Target, a DUF2249 domain-containing protein from Duganella: MNSALAPGASSRLLDVGGLEPPEPMVRILEALDTLAPPERLRVLIDREPVPLYRILLRNGYQYHSAVTDEQRYQVTIWLADGA

Starting binder, a nanobody: QVQLVESGGGLVQPGGSLRLSCAASRSNLILYTVGWYRQAPGKERESVASHGLRHNINYADSVKGRFTISRDNAKNTVYLQMNSLKPEDTAVYYCTTKNLLTGRESWGQGTQVTVSS

Folding the sequences together gives this model.
Amino acid sequence: MNSALAPGASSRLLDVGGLEPPEPMVRILEALDTLAPPERLRVLIDREPVPLYRILLRNGYQYHSAVTDEQRYQVTIWLADGA
Amino acid sequence: QVQLVESGGGLVQPGGSLRLSCAASRSNLILYTVGWYRQAPGKERESVASHGLRHNINYADSVKGRFTISRDNAKNTVYLQMNSLKPEDTAVYYCTTKNLLTGRESWGQGTQVTVSS
Repeated sequence: MNSALAPGASSRLLDVGGLEPPEPMVRILEALDTLAPPERLRVLIDREPVPLYRILLRNGYQYHSAVTDEQRYQVTIWLADGA
Repeated sequence: QVQLVESGGGLVQPGGSLRLSCAASRSNLILYTVGWYRQAPGKERESVASHGLRHNINYADSVKGRFTISRDNAKNTVYLQMNSLKPEDTAVYYCTTKNLLTGRESWGQGTQVTVSS
């Protein structure tokens, strides 16, 4: 069972592939500003966005990162309960 | 680098209200924790309020319940709503930013708030 990708009522896809820094981060943070439970944000990005993870955890988000078939990363983000 | 310009300061009576604005340019505020500091004559600068991602908001104890920080990302602007003002709130108020990734800080020129009868 894939609990990190469990069926949710809604998710929003954000593909930031091919963008130059800092544009991927800008787009992700803009999307997070409007994210509310139970919505999840699915980010497709060319390189693992390691600097993002600390920002997410410090701000009450949880995430799951996986490598896709295209050797890209899919990072699924949601707001933790009580955050 | 981000440039910050404050406005909305002035003279107000005790118990009154004032709204400060801070317009940012040359960068997108979403990349920053934003905030307000103040400095009264002869005192050290002190943090008044900060606003990170959506729900990471903090206030100095002396202003809790009276001041509200907000941000409008579409207008690239930060606000400080100041209610129930007291003479001890008299200070120069500075808009500040801290880059979420690098920690680099930027400051505005400041705007004077004077609470006096």

The site centres on two helical stretches of the target, one carrying Met25, Val26, Leu29 and Asp33, the other Ile55, Arg58 and Asn59, with loop and strand residues alongside. The nanobody meets it with Ile30 and Leu31 of CDR1, Leu53 to Asn56 of CDR2, and Leu100 and Leu101 of CDR3. Numbering runs sequentially along each chain and follows no antibody scheme.

Every structure here, and every verdict on binding, comes from computation and not from measurement. Each variant is made from, and compared with, the best design so far, which we call the template.

Does L31I make this nanobody a better binder? Prediction: no, a worse one. In CDR1, Leu31 lies against the target's Met25 and Val26. Isoleucine keeps Val26 and finds Leu29 but gives up Met25. The two side chains are equally large and both hydrophobic, so shape is the likely difference.

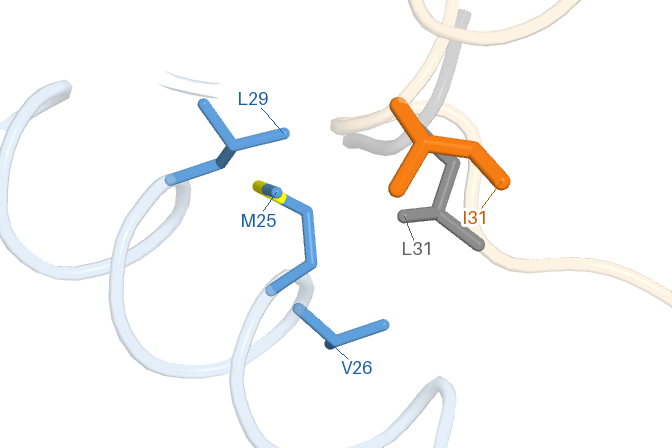
L31I beside the target's Met25, Val26 and Leu29, with the old side chain gray, the new one orange and target residues blue. Each close-up shows one of several predicted models, with close polar atoms joined by dashes; the text follows the consensus of the predictions, so the two can differ.

Does I30N damage binding to the target? Prediction: it does, badly. The binder's Ile30 rests on the target's Val26, Leu29, Glu30 and Asp33, whereas the asparagine variant cannot be placed reliably. A polar amide is probably a poor cover for the valine and leucine.

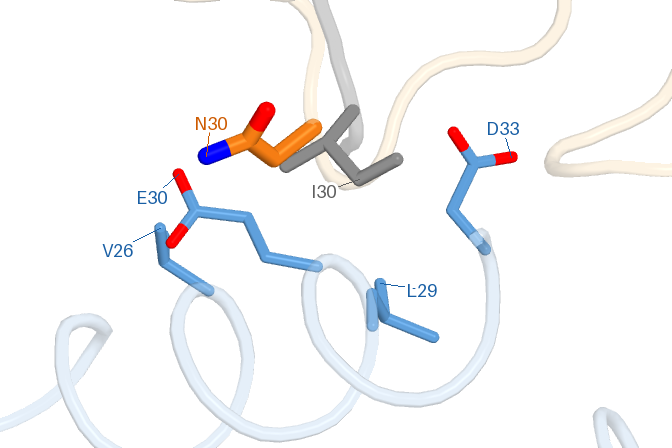
I30N laid onto the template's pose, near the target's Val26, Leu29, Glu30 and Asp33.

Would L53Y hurt the binder's grip? Prediction: yes, it would weaken it. Leu53, in CDR2, touches the target's Leu29 and Asn59. Tyrosine keeps both, reaches Ile55, and hydrogen-bonds to Asp33 and the Leu29 backbone. Despite other gains nearby, the binder's Ile30 leaves Asp33 and its Leu101 leaves Ile55. The ring may earn its contacts at its neighbours' expense.

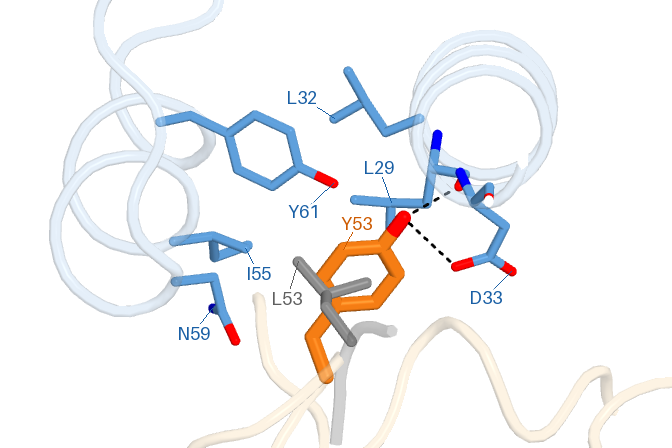
L53Y among the target's Leu29, Asp33, Ile55 and Asn59.

Is L31S bad news for binding? Prediction: yes, it is. The binder's Leu31 covers the target's Met25 and Val26, and with serine no dependable pose emerges. A short, polar side chain presumably offers this oily patch too little.

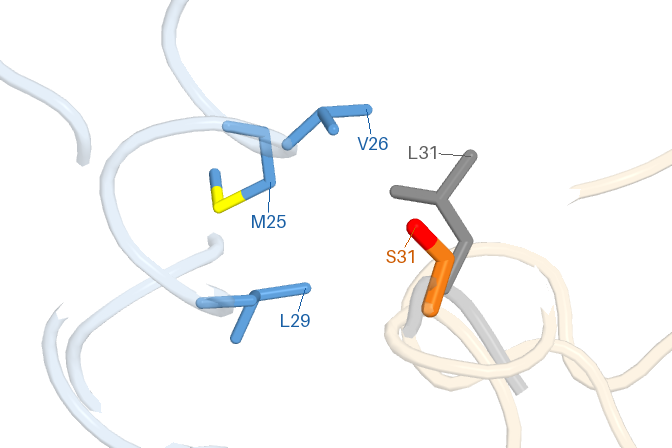
L31S with the target's Met25, Val26 and Leu29.

Is R54H worth making? Prediction: not for binding, which stays about the same. The binder's Arg54 hydrogen-bonds to the backbone of the target's Leu35. Histidine instead leans on Asp33 and bonds to it through its own backbone, apparently an even trade. The template stays.

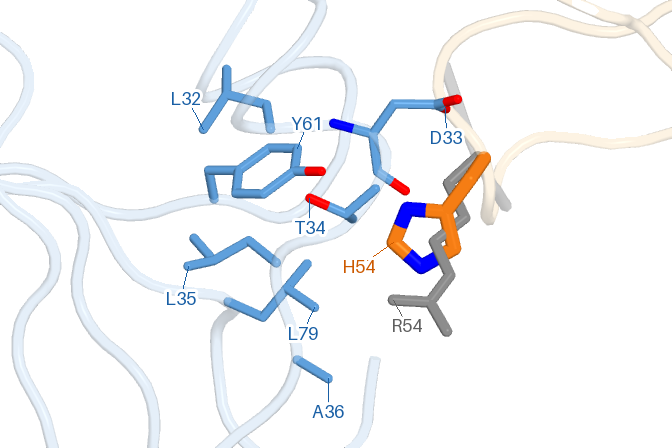
R54H near the target's Leu32, Asp33 and Leu35.

Does binding survive L31A+L100M+L101W intact? Prediction: no, it weakens. The original leucines cover the target's Met25, Val26 and Ile55, and the variant has no trustworthy pose. Alanine removes hydrophobic surface while tryptophan demands room, but we cannot separate the mutations' effects.

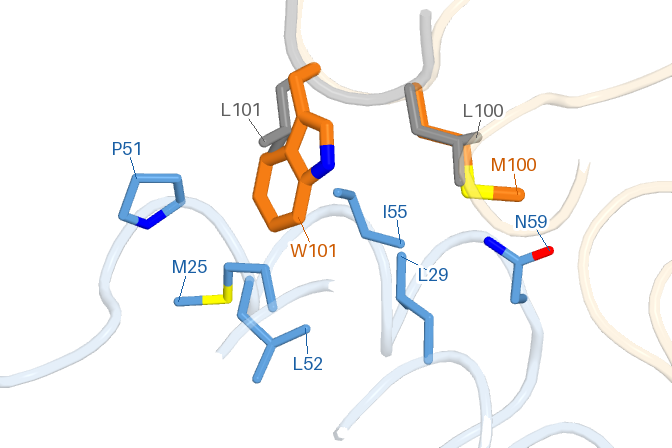
L100M and L101W with the target's Met25, Leu29, Pro51 and Ile55.

Does L101F make a better binder? Prediction: yes, a much better one. Leu101, in CDR3, spans the target's Met25 and Ile55. Phenylalanine holds both and extends to Leu29 and Pro51, suggesting that a flat, nonpolar ring fills the space between the helices more completely. Meanwhile the binder's Leu31 gains Pro22 and its Ile30 loses Asp33. This variant becomes the template.

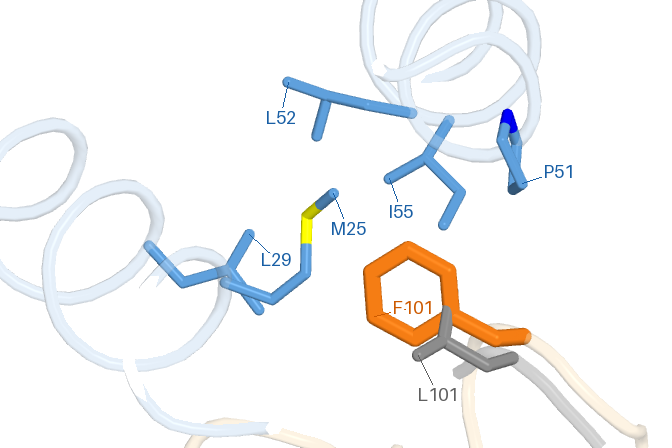
L101F among the target's Met25, Leu29, Pro51 and Ile55.

Does I30V+R54S+N56S damage binding? Prediction: it does, severely. In this template the binder's Ile30 sits on the target's Val26, Leu29 and Glu30, while its Arg54 and Asn56 only graze the surface. With all three shortened, the pose becomes uncertain. Lost packing at position 30 is a plausible cause, though nothing isolates it.

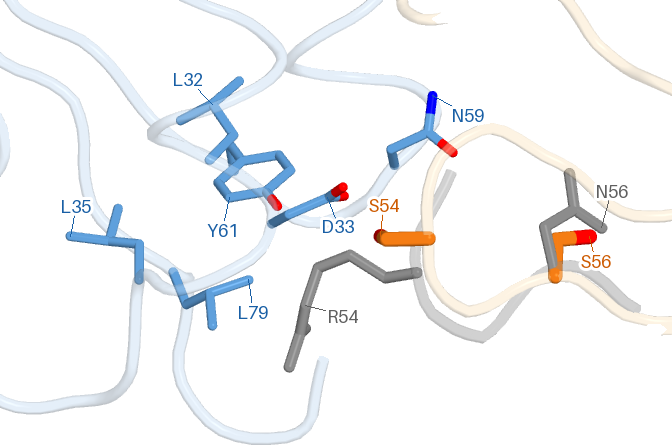
R54S and N56S laid onto the template's pose, near the target's Asp33, Leu35, Asn59 and Tyr61.

Would T33S+H55Y+L100F hurt the grip? Prediction: no, it would improve it. The binder's His55 has no lasting contact in this template, but tyrosine hydrogen-bonds to the backbone of the target's Leu35 and lies against Leu79. Phe100 settles on the target's Ile55, which leucine only brushed, and binder position 33 makes no stable contact either way.

The binder's Leu53 and Asn56 also gain hydrogen bonds, to the target's Asn59 and Arg58 respectively, while CDR1 sheds some packing. The new rings are the likely contributors, in unknown shares, and all three mutations enter the template.

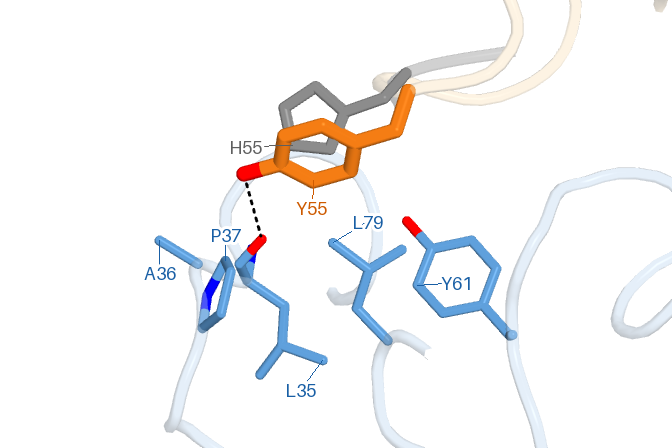
H55Y, with the old binder laid onto the new pose, beside the target's Leu35, Pro37 and Leu79.

Is L53F bad news for binding? Prediction: yes, very bad. The binder's Leu53 now touches the target's Leu29, Asn59 and Tyr61, and its backbone bonds to Asn59. Phenylalanine adds Leu32 but loses that bond, and the binder's Arg54, Tyr55 and Asn56 each lose a hydrogen bond to the target's backbone. The ring seems to push CDR2 out of register.

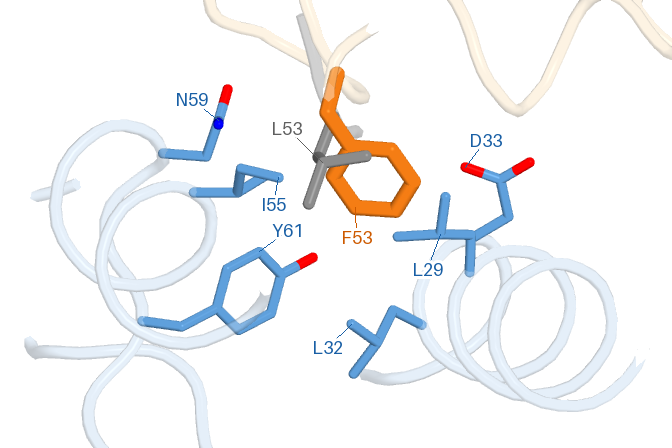
L53F among the target's Leu29, Leu32, Asn59 and Tyr61.

Is I30M+G52Y+N56W worth making? Prediction: probably not, since binding falls steeply. The binder's Ile30 lies on the first helix, Gly52 skims the target's Asn59, and Asn56 hydrogen-bonds to Asn59 and the Arg58 backbone. The variant finds no convincing pose. Large rings may crowd this close approach, but any of the mutations could be responsible.

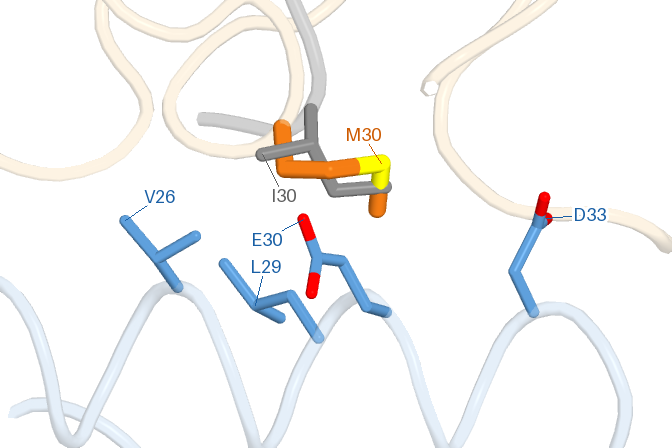
I30M with the target's Val26, Leu29, Glu30 and Asp33.

Does binding survive L31W+R54K+G103E intact? Prediction: yes, and it improves. Where the binder's Leu31 now touches only Val26, tryptophan spreads across the target's Pro22, Met25, Val26 and Leu29. Lys54 keeps arginine's hydrogen bond to the backbone of the target's Asp33 and also packs against that residue. Glu103 replaces a glycine with no persistent contact and forms salt bridges with the target's Arg54 and Arg58.

The backbone of the binder's Phe101 also bonds to the target's Arg54, although Phe101 and Leu53 both let go of Leu29. Broader hydrophobic cover and matched charges could each help, and the three mutations pass into the template together.

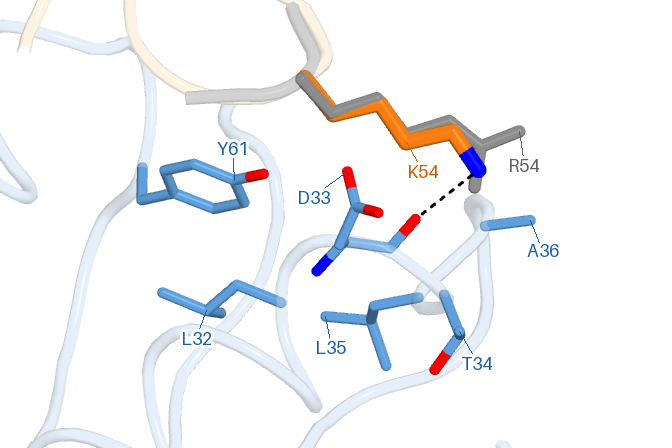
R54K near the target's Leu32, Asp33 and Leu35.

Does I30F+F100V+F101H make a better binder? Prediction: no, a far worse one. The binder's Ile30 contacts the target's Leu29 and Glu30, while its two phenylalanines together cover Met25, Pro51 and Ile55. No reliable pose remains. A smaller valine and a more polar histidine probably serve that surface poorly, though the bulkier Phe30 may also matter.

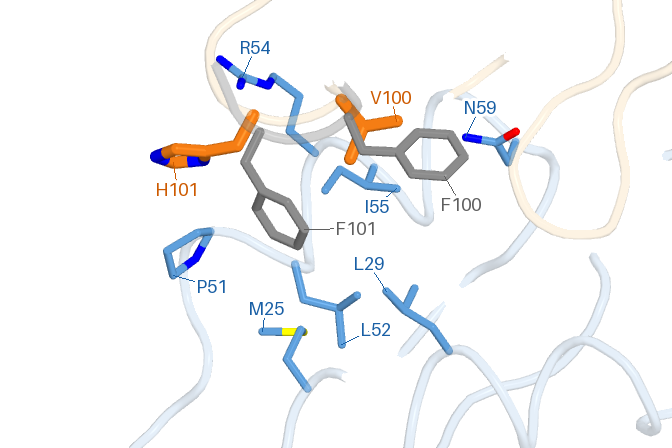
F100V and F101H laid onto the template's pose, near the target's Met25, Pro51 and Ile55.

Does W31P damage binding? Prediction: it does. The binder's Trp31 covers the target's Pro22, Met25, Val26 and Leu29, whereas proline merely grazes Leu29. The binder's Leu53 and Phe101 return to Leu29, apparently without making up the loss. As with isoleucine and serine, the replacement seems to lack the reach this patch needs.

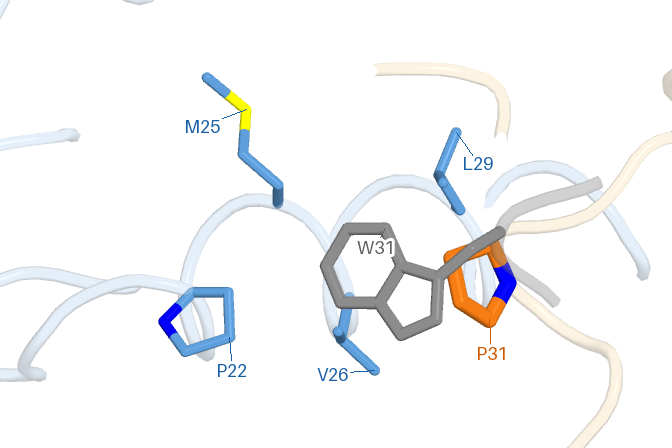
W31P with the target's Pro22, Met25, Val26 and Leu29.

Would Y55E hurt the grip? Prediction: yes, it would weaken it greatly. The binder's Tyr55 rests on the target's Pro37 and Leu79 and bonds to the Leu35 backbone. Glutamate keeps only Leu79, and neighbouring Lys54 stops packing against Asp33. A carboxylate is probably ill suited to these nonpolar side chains, and it cannot donate a hydrogen bond as tyrosine can.

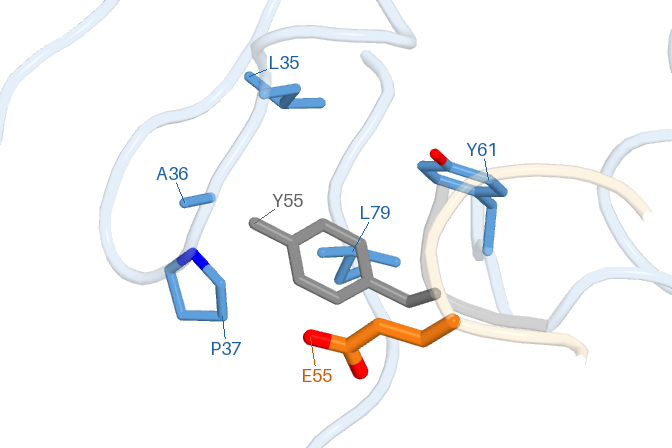
Y55E beside the target's Leu35, Pro37 and Leu79.

Is L53F+Y55W+N56A bad news for binding? Prediction: yes, very much so. Phe53 touches more of the target than leucine does, and Trp55 adds Ala36 to its contacts with Pro37 and Leu79. Yet the template's hydrogen bonds from binder positions 53, 55 and 56 to the target's Leu35, Arg58 and Asn59 all vanish, as does the one from Phe101. Extra packing seems not to replace them. L53F is already unfavourable alone in an earlier template, so the other two mutations remain hard to judge.

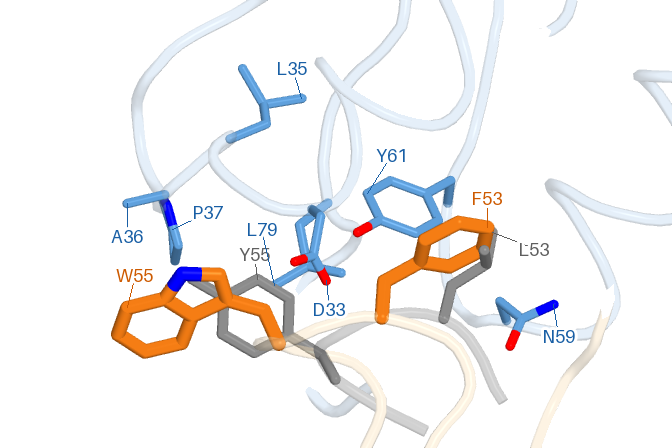
L53F and Y55W with the target's Leu35, Ala36, Pro37, Asn59, Tyr61 and Leu79.

Is L53V worth making? Prediction: probably not, as binding drops sharply. Valine keeps the binder's contacts with the target's Asn59 and Tyr61, including the backbone bond, and adds Leu32. Nearby, the binder's Tyr55 gains Ala36 but loses its bond to Leu35. These modest shifts do not fully explain so large a fall. With both larger and smaller residues faring worse, leucine's particular shape appears to matter.

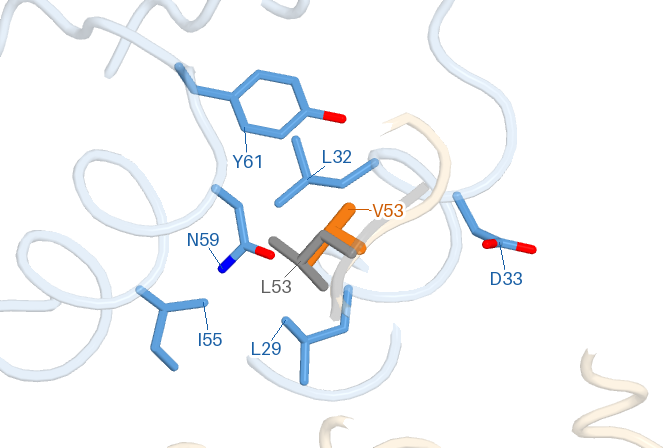
L53V among the target's Leu32, Asn59 and Tyr61.

Does binding survive K54W intact? Prediction: no, it weakens greatly. Tryptophan still lies against the target's Asp33 but lacks lysine's hydrogen bond to its backbone. The binder's Tyr55 also loses its bond to Leu35, and Glu103 its salt bridge to the target's Arg54. Since histidine is tolerated here in the starting design, bulk is a likelier explanation than lost charge alone.

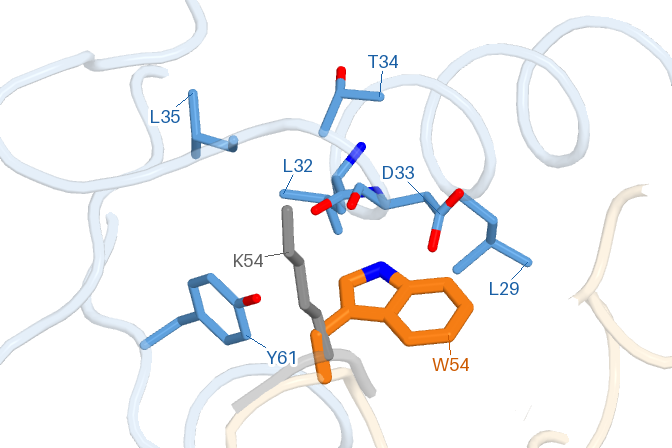
K54W near the target's Leu32, Asp33 and Leu35.

Does Y55S make a better binder? Prediction: no, a much worse one. The binder's Tyr55 reaches the target's Leu35, Pro37 and Leu79. Serine instead touches Tyr61 and bonds to the Asn59 backbone, while the binder's Lys54 loses its bond to Asp33. A hydroxyl evidently needs the ring to carry it toward the target's loop.

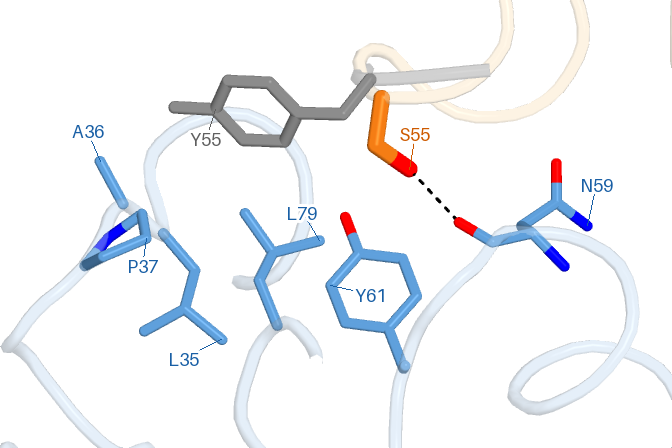
Y55S with the target's Leu35, Pro37, Asn59, Tyr61 and Leu79.

The best design overall carries L31W+T33S+R54K+H55Y+L100F+L101F+G103E. It has a confidently modelled interface and is predicted to bind far better than the starting nanobody.

Its sequence: QVQLVESGGGLVQPGGSLRLSCAASRSNLIWYSVGWYRQAPGKERESVASHGLKYNINYADSVKGRFTISRDNAKNTVYLQMNSLKPEDTAVYYCTTKNFFTERESWGQGTQVTVSS

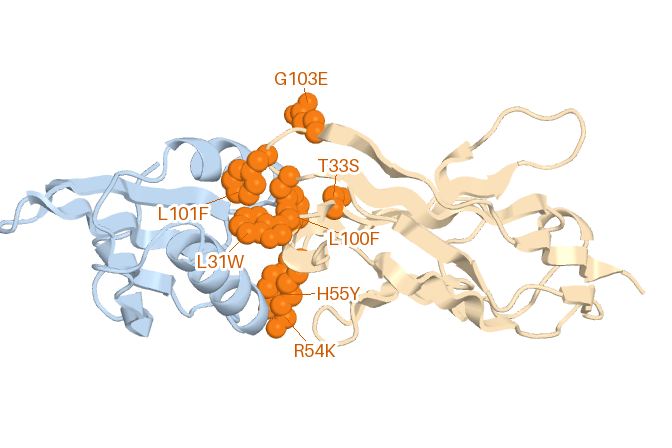
The whole complex, with the target pale blue, the binder pale orange and side chains that differ from the start as orange spheres.

What, then, does this target want? On its helices, the predictions favor broad hydrophobic side chains. The clearest case is the binder's Phe101, against the target's Met25, Pro51 and Ile55. They also favor binder Trp31 over the patch from Pro22 to Leu29, Ile30 against Leu29 and Glu30, and Phe100 on Ile55, although that last gain is never isolated.

In CDR2 they favor exact fit and hydrogen bonding: Leu53 against the target's Asn59 and Tyr61, a hydrogen-bonding residue such as Lys54 beside Asp33, and Tyr55 reaching Leu35, Pro37 and Leu79. The binder's Asn56, bonded to Arg58 and Asn59, and its acidic Glu103, facing the target's Arg54 and Arg58, look well matched, but neither is varied alone.

The predictions disfavor asparagine at binder position 30, short or β-branched residues at 31, rings or valine at 53, tryptophan at 54, and small or acidic residues at 55. Above all, they warn against added packing that costs CDR2 its hydrogen bonds.